# Minibinder substitutions against ATP synthase subunit delta

The target is ATP synthase subunit delta from Bdellovibrionota, and the sequence used here may cover just one domain of it. The site is a helical surface that mixes aliphatic and aromatic side chains with polar and charged ones.

Target sequence: MKEKLVSKAYAKAIFELGEASKVNVADELTTLTEIINKNNNLENVLFLDLFTVEEKTSVLEAIISKLNFSPITVSFLKYLMAEKRFSVLPLIFKDLIVLDDHKKGFMRGTIEGAADSLDEATVAKIKTHLKKELGLEPDLTYVKNSAITAGVRITVEDYQLDASVDKQLQDFKETIINN

Starting minibinder, 66 residues: MTEEEMYQRLKRLYRRLKRKGFSPDEIRAKLSIRAGLVKYMTEDPEIQKMIDRVLEKFLEEIEAEQ

Here is the predicted structure of the unmutated complex.
Amino acid sequence: MKEKLVSKAYAKAIFELGEASKVNVADELTTLTEIINKNNNLENVLFLDLFTVEEKTSVLEAIISKLNFSPITVSFLKYLMAEKRFSVLPLIFKDLIVLDDHKKGFMRGTIEGAADSLDEATVAKIKTHLKKELGLEPDLTYVKNSAITAGVRITVEDYQLDASVDKQLQDFKETIINN
Amino acid sequence: MTEEEMYQRLKRLYRRLKRKGFSPDEIRAKLSIRAGLVKYMTEDPEIQKMIDRVLEKFLEEIEAEQ
């Protein structure tokens, strides 16, 4: 819970600093994330609570020395290390991508449904509705979810538009079970 | 939070960062990040504006020292 609030604050702070410095921090962190995800040893050293801040910082500096990151991105990563908050970086990165998307004029989301696909006309109607509600162009990906018996579940960032029968049944079960 | 309290937080952090030997650019970035964190942990726009003013003033002061 507190990590979500702190993550959003960090993302807003570094996004604002990047904009002022004309640096796309989201792009640079994408590069770093790709490197870390391809190497389990790096992921373990940087994120597991088995290594000292000094050891983690040394590994981070070795990675950064081979990249052309802006001084603000380098300072941000080292700041997280010094504050013992580097493990929050994945959450910060997700929130930062959202801010970058909004700057570009769109919002990412998913449509979940039981069918293998959803027809283009239905997707278009959903996009039109979401654009009116959210004010930005939705960029939606369809994901099959057999747990949804009828309808669709639409998730855009923190907003969830739930038109599934499963949601209605779940609310009913909670009422009976808690009484 | 008052303007003086925010200023003292920045001054204390600045002294710590200088003791640790960070470069001037690194110090400015870290001060901006800390102020931004405090700023976005509150929803009060007047406190947010105060934090922006204090940070700007403090960064000008330390730049003049260097």

Two stretches of the target form the site, one between L5 and L17 and the other between P71 and E83. Every structure and outcome here is computed, so the verdicts reflect predicted interface quality and not measured affinity.

Each design makes one substitution in the binder and is compared with the baseline, the best design so far. The first baseline is the starting sequence, which cannot be placed on the target with confidence.

## I33V

I33V, in binder helix 2, is inferior by the score. Valine keeps the branched, hydrophobic character of isoleucine with one carbon fewer. Neither design has a reliable pose, so contacts cannot explain the difference.

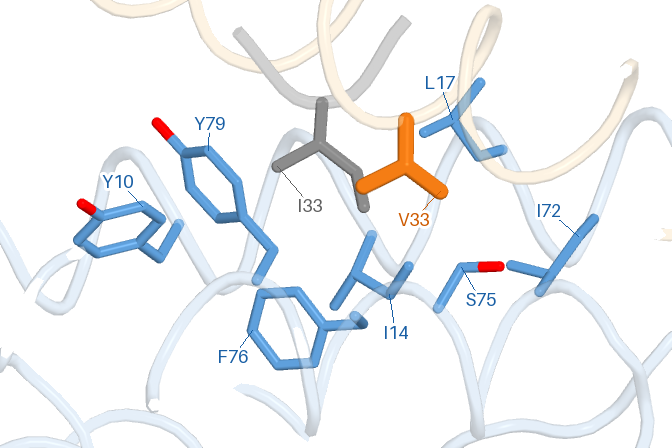
I33V with target Y10, I14, L17, F76 and Y79 among the residues drawn; close-ups show the old side chain in gray, the new one in orange and target residues in blue. In every panel, a dashed line is a polar contact in that particular model; the description keeps to bonds found in a majority of the models.

## I33E

I33E puts a negative charge at the same position and is predicted to be damaging. The placement stays uncertain, which leaves only the tentative inference that isoleucine suits this position better than a smaller or charged residue.

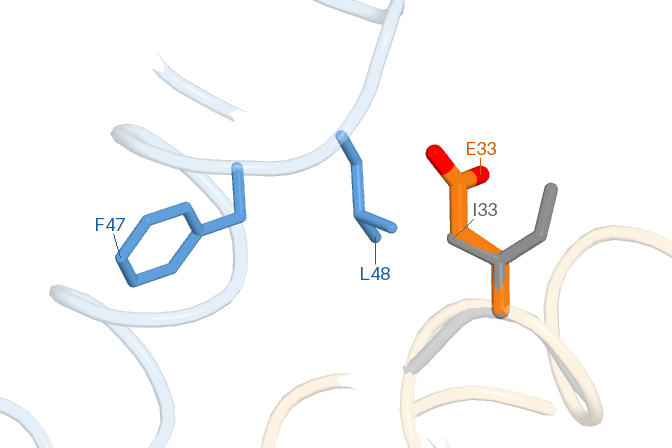
I33E with target F47 and L48, the old binder superimposed on the new pose.

## Y40S

For Y40S, farther along helix 2, the predicted effect is negative. Serine retains a hydroxyl but gives up the aromatic ring. With no trustworthy pose before or after, the loss cannot be traced to a target partner.

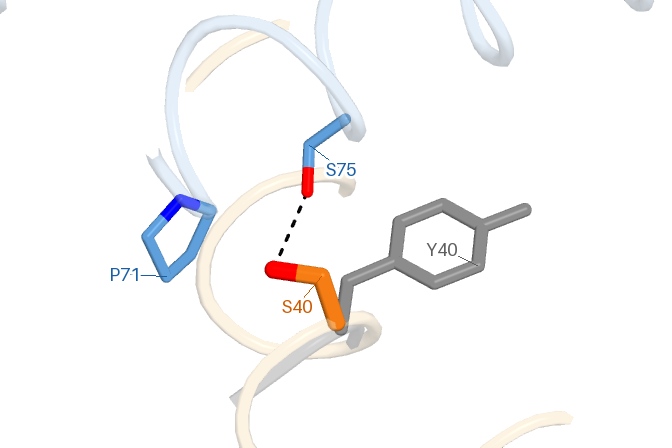
Y40S with target P71 and S75, the old binder superimposed on the new pose.

## R34S

R34S, also in helix 2, is predicted to diminish binding. Trading a long, positive side chain for a small, neutral one leaves the pose unresolved, and there are no dependable contacts to interpret. The starting sequence remains the baseline.

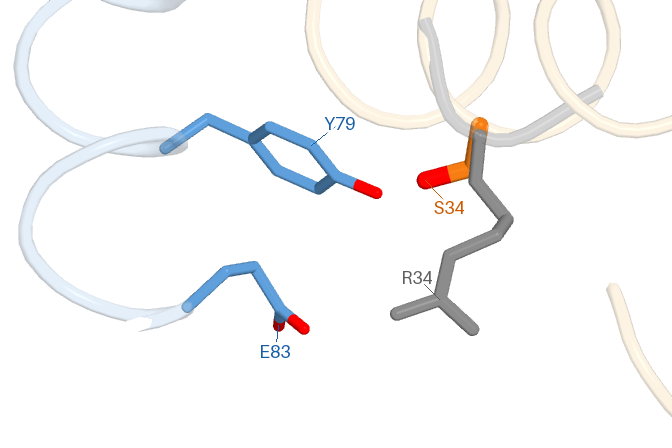
R34S with target Y79 and E83.

## R34E

R34E reverses the charge at that position and is predicted to boost binding greatly. The binder now adopts a confident pose, in which its E34 forms a hydrogen bond with target Y79 and helix 2 lies across the site.

Serine also removes the positive charge yet brings no benefit, so the gain probably comes from something glutamate supplies: a carboxylate with the reach to accept a hydrogen bond from the tyrosine hydroxyl. R34E is carried forward as the new baseline.

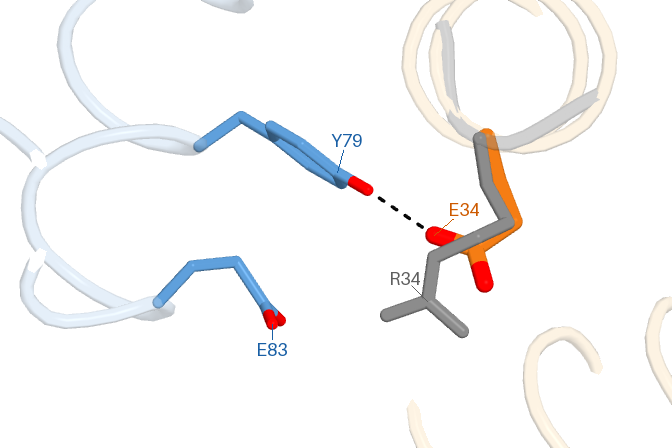
R34E with target Y79 and E83.

## Y40Q

Y40Q is far inferior to this baseline by the score. Binder Y40 rests against target A9, K12, A13 and E16 and forms a hydrogen bond with that glutamate, whereas the Q40 design has no reliable placement. Glutamine can form hydrogen bonds too, so the likely loss is the broad, rigid ring, which covers the small alanines while holding its hydroxyl in position.

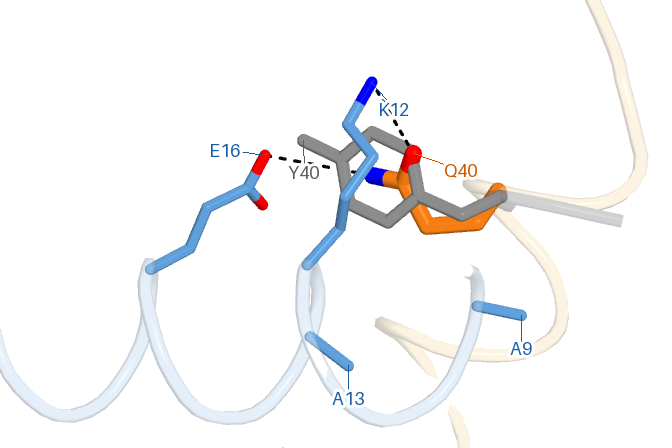
Y40Q with target A9, K12, A13 and E16.

## E34G

E34G is predicted to be severely damaging. It removes the side chain that bonds to target Y79, and confidence in the pose goes with it. Glycine may also loosen helix 2, and this design cannot separate the two effects.

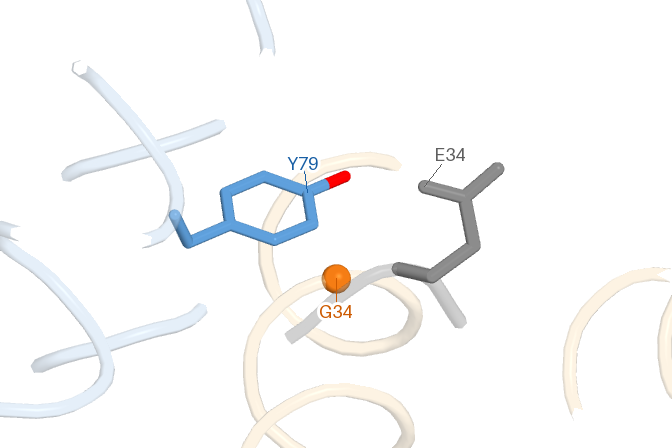
E34G with target Y79, the variant overlaid on the earlier design's pose.

## S32M

The predicted effect of S32M, in helix 2, is strongly negative. Binder S32 sits against target L17, and methionine keeps that partner, so the contacts do not explain the drop. One possibility is that the helix passes too close to the target here to accommodate a long side chain, even a hydrophobic one beside leucine.

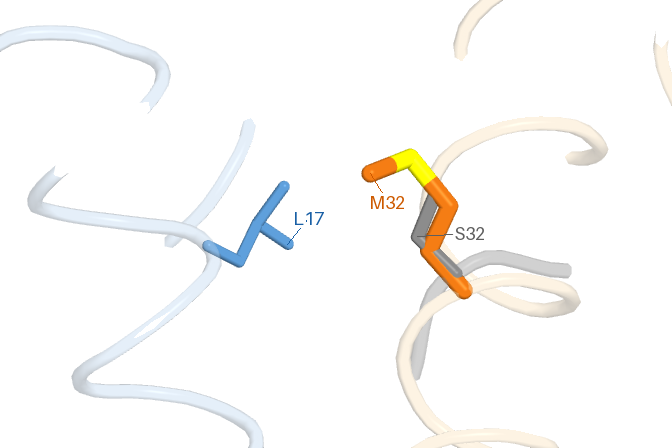
S32M with target L17.

## A29G

A29G, earlier in helix 2, is predicted to diminish binding sharply. Alanine only grazes target L17 and S75, and glycine keeps just the faint contact with S75. Farther along, binder I33 loses its contact with target L17, and binder L37 loses target A9. So large a cost for one methyl group suggests that glycine weakens or shifts the helix.

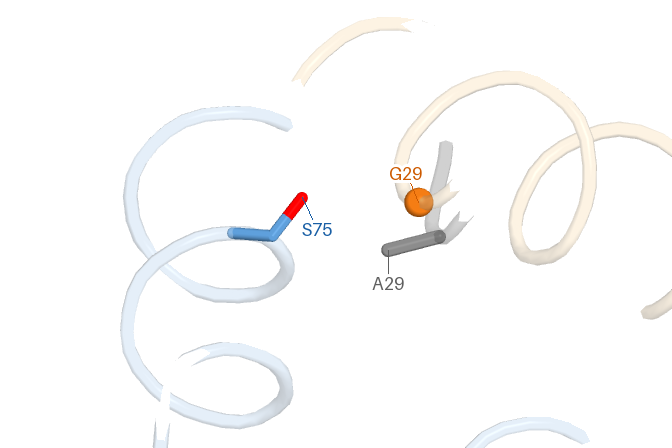
A29G with target S75.

## M41Q

M41Q, toward the far end of helix 2, is much inferior by the score. Methionine fits against the hydrophobic patch of target L5, V6 and A9, while glutamine merely brushes A9. Binder I33 also loses target L17, and a new hydrogen bond from binder K30 to the backbone of target S75 does not compensate. The two side chains are similar in length, so the polar amide is probably what suits this patch poorly.

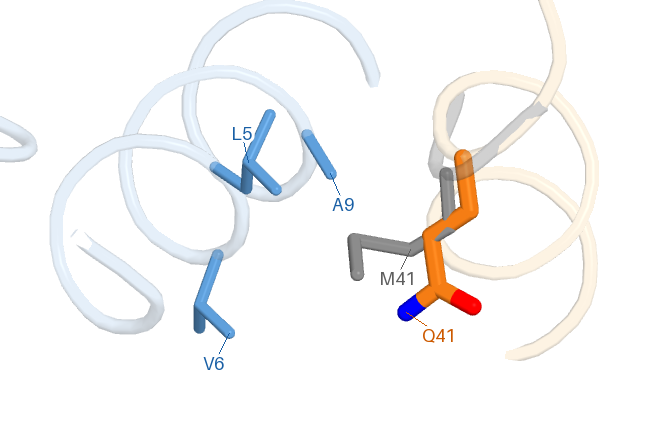
M41Q with target L5, V6 and A9.

## I33A

I33A is predicted to be highly damaging. In the baseline, isoleucine nestles among target L17, F76 and Y79, and with alanine the pose becomes uncertain. A methyl group presumably leaves this hydrophobic space unfilled. That reading also fits the earlier valine and glutamate designs, which reduce bulk and add charge, respectively.

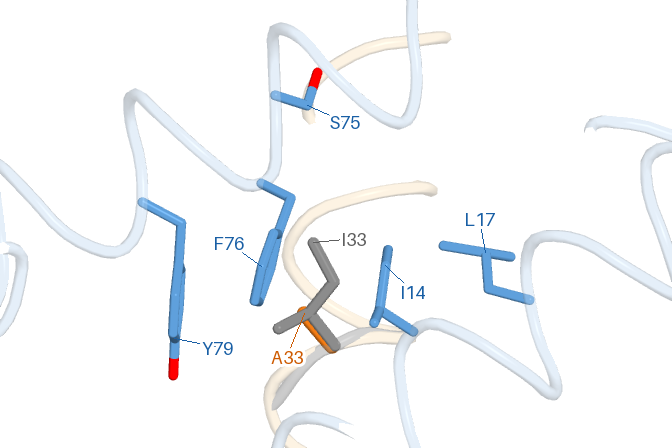
I33A with target I14, L17, S75, F76 and Y79, the variant overlaid on the earlier design's pose.

## E34Y

E34Y has a large negative predicted effect. The glutamate's hydrogen bond to target Y79 is gone, and the binder no longer settles convincingly on the site. Tyrosine offers both a ring and a hydroxyl, but these apparently cannot stand in for the carboxylate.

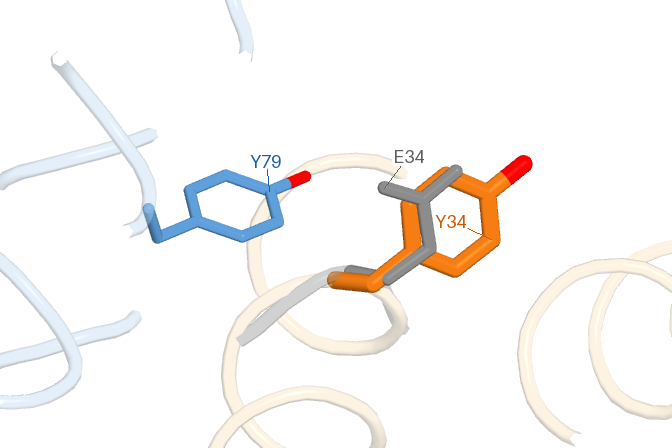
E34Y with target Y79, the variant overlaid on the earlier design's pose.

## E34A

E34A is predicted to diminish binding greatly. Alanine's side chain cannot form the hydrogen bond to target Y79, and the pose is again unreliable. Because alanine favors helices, backbone flexibility alone is unlikely to explain the glycine result. Taken together, the variants at position 34 point to a specific preference for glutamate.

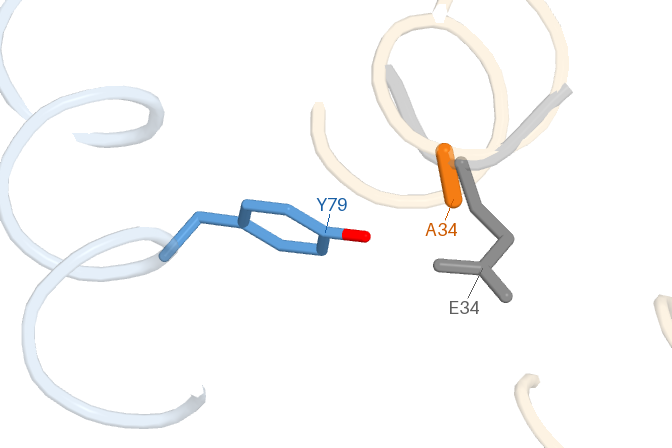
E34A with target Y79, the variant overlaid on the earlier design's pose.

## R16M

R16M, in binder helix 1, is inferior by the score. Arginine makes marginal contact with target E83, whereas methionine finds no lasting partner, and binder K30 also loses its contact with target Y79. A positive charge near target E83 may help even when direct contact is slight. The baseline still carries R34E alone.

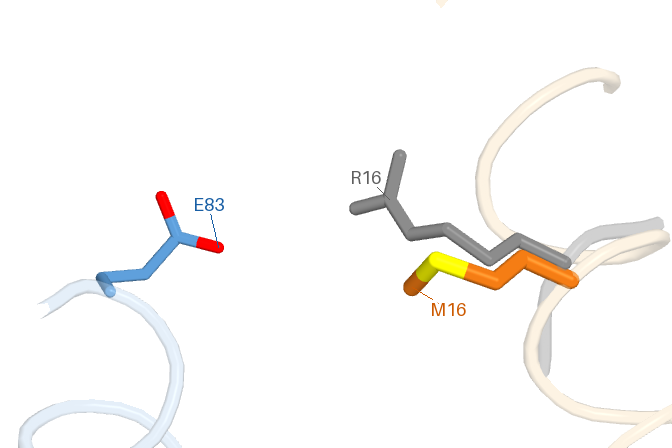
R16M with target E83.

## A29I

A29I is predicted to be advantageous. Where alanine only skims target L17 and S75, isoleucine lies against P71, I72 and S75. Binder I33 also exchanges its contact with target L17 for one with target Y10, so losing that leucine contact is not always costly.

The order of glycine, alanine and isoleucine suggests that position 29 has room for hydrophobic bulk and benefits from it. A29I joins R34E in the baseline.

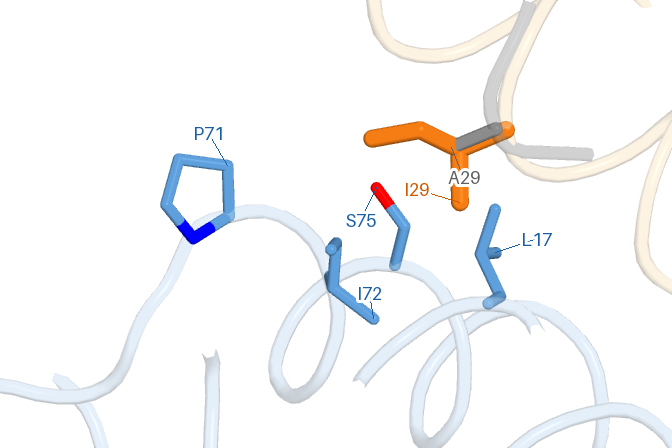
A29I with target L17, P71, I72 and S75.

## R16F

The predicted effect of R16F is negative. In the current baseline, binder R16 forms a salt bridge with target E83, while phenylalanine makes no persistent target contact. Binder I33 loses target Y10, and one like-charge pairing replaces another: binder D52 comes near target E16 as binder E34 ceases to be close to target E83. As with methionine, a hydrophobic residue seems a poor replacement for a positive charge facing a glutamate.

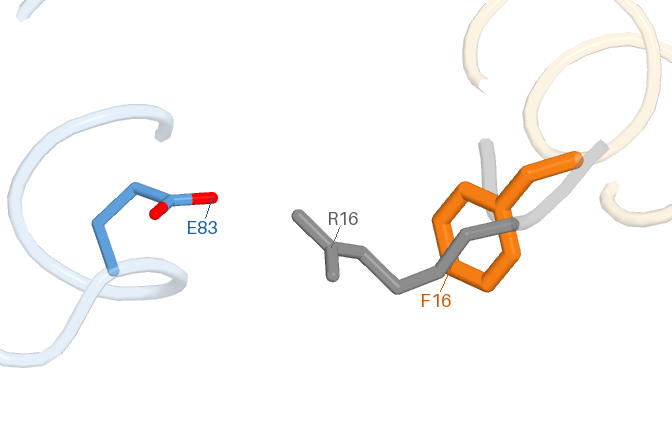
R16F with target E83.

## K30M

K30M, in helix 2, is superior by the score. Lysine lies against target K78 and Y79, and methionine keeps both while adding S75. In the binder's loop, F22 gains contact with target K78 and A82, and binder E34 is no longer close to the like charge of target E83.

Methionine plausibly preserves the packing of lysine's long chain without putting a positive charge beside target K78, although the neighboring adjustments may contribute too. K30M is carried forward with A29I and R34E.

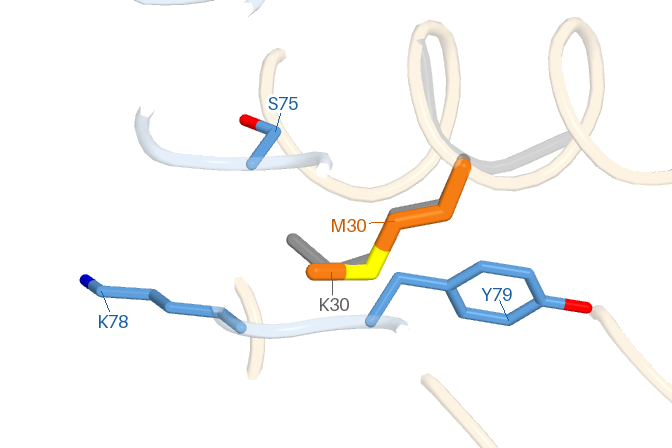
K30M with target S75, K78 and Y79.

## L37F

L37F, in helix 2, is predicted to be tolerated, scoring about the same as the baseline. Leucine and phenylalanine both contact target V6, A9 and Y10. The patch appears to accept the larger ring without offering it a new partner, and the baseline keeps leucine.

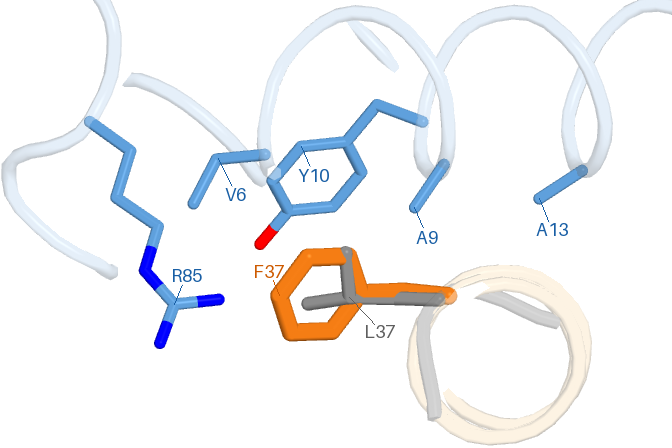
L37F with target V6, A9, Y10, A13 and R85.

## The design with A29I, K30M and R34E

The best design overall combines A29I, K30M and R34E. It is far superior to the start by the score and has a confident predicted interface.

Final sequence: MTEEEMYQRLKRLYRRLKRKGFSPDEIRIMLSIEAGLVKYMTEDPEIQKMIDRVLEKFLEEIEAEQ

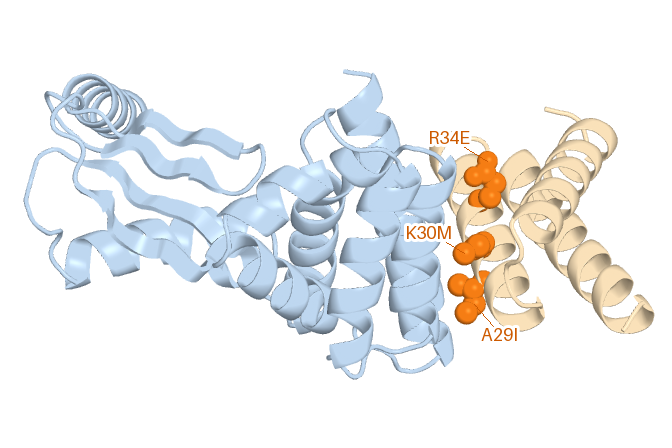
The whole final complex, with the target in pale blue, the binder in pale orange and the side chains that differ from the start as orange spheres.

## What the predictions favor at this site

The predictions favor a helix that presents a continuous hydrophobic face. At its center, binder I33 meets target Y10, I14, F76 and Y79, and isoleucine outperforms each smaller or charged replacement tried. At one end, binder I29 covers target P71, I72 and S75, while the long, uncharged M30 lies along target S75, K78 and Y79. At the other, binder L37 and M41 share the patch formed by target L5, V6, A9 and Y10. Position 37 accepts leucine or phenylalanine, and position 41 favors nonpolar methionine over glutamine.

Specific hydrogen bonds flank this face. Binder position 34 strongly favors glutamate, which bonds to target Y79. Position 40 favors tyrosine, which covers target A9, K12 and A13 and bonds to target E16.

Around the edge, the modelled charges are complementary. Binder R16 pairs with target E83 and is preferred to both hydrophobic replacements. Binder E26 pairs with target K78 and binder K39 with target E16, while binder L13, K20 and F22 add packing around target K78, Y79 and A82, though no substitution tests those five positions.

The predictions argue against shrinking binder I33, replacing E34 or Y40, making position 41 polar, or removing the charge at 16. They also disfavor glycine at both helix positions where it is tried. Added bulk depends on location: it is predicted to help at 29, make little difference at 37 and do substantial harm at 32, where the small serine is favored beside target L17.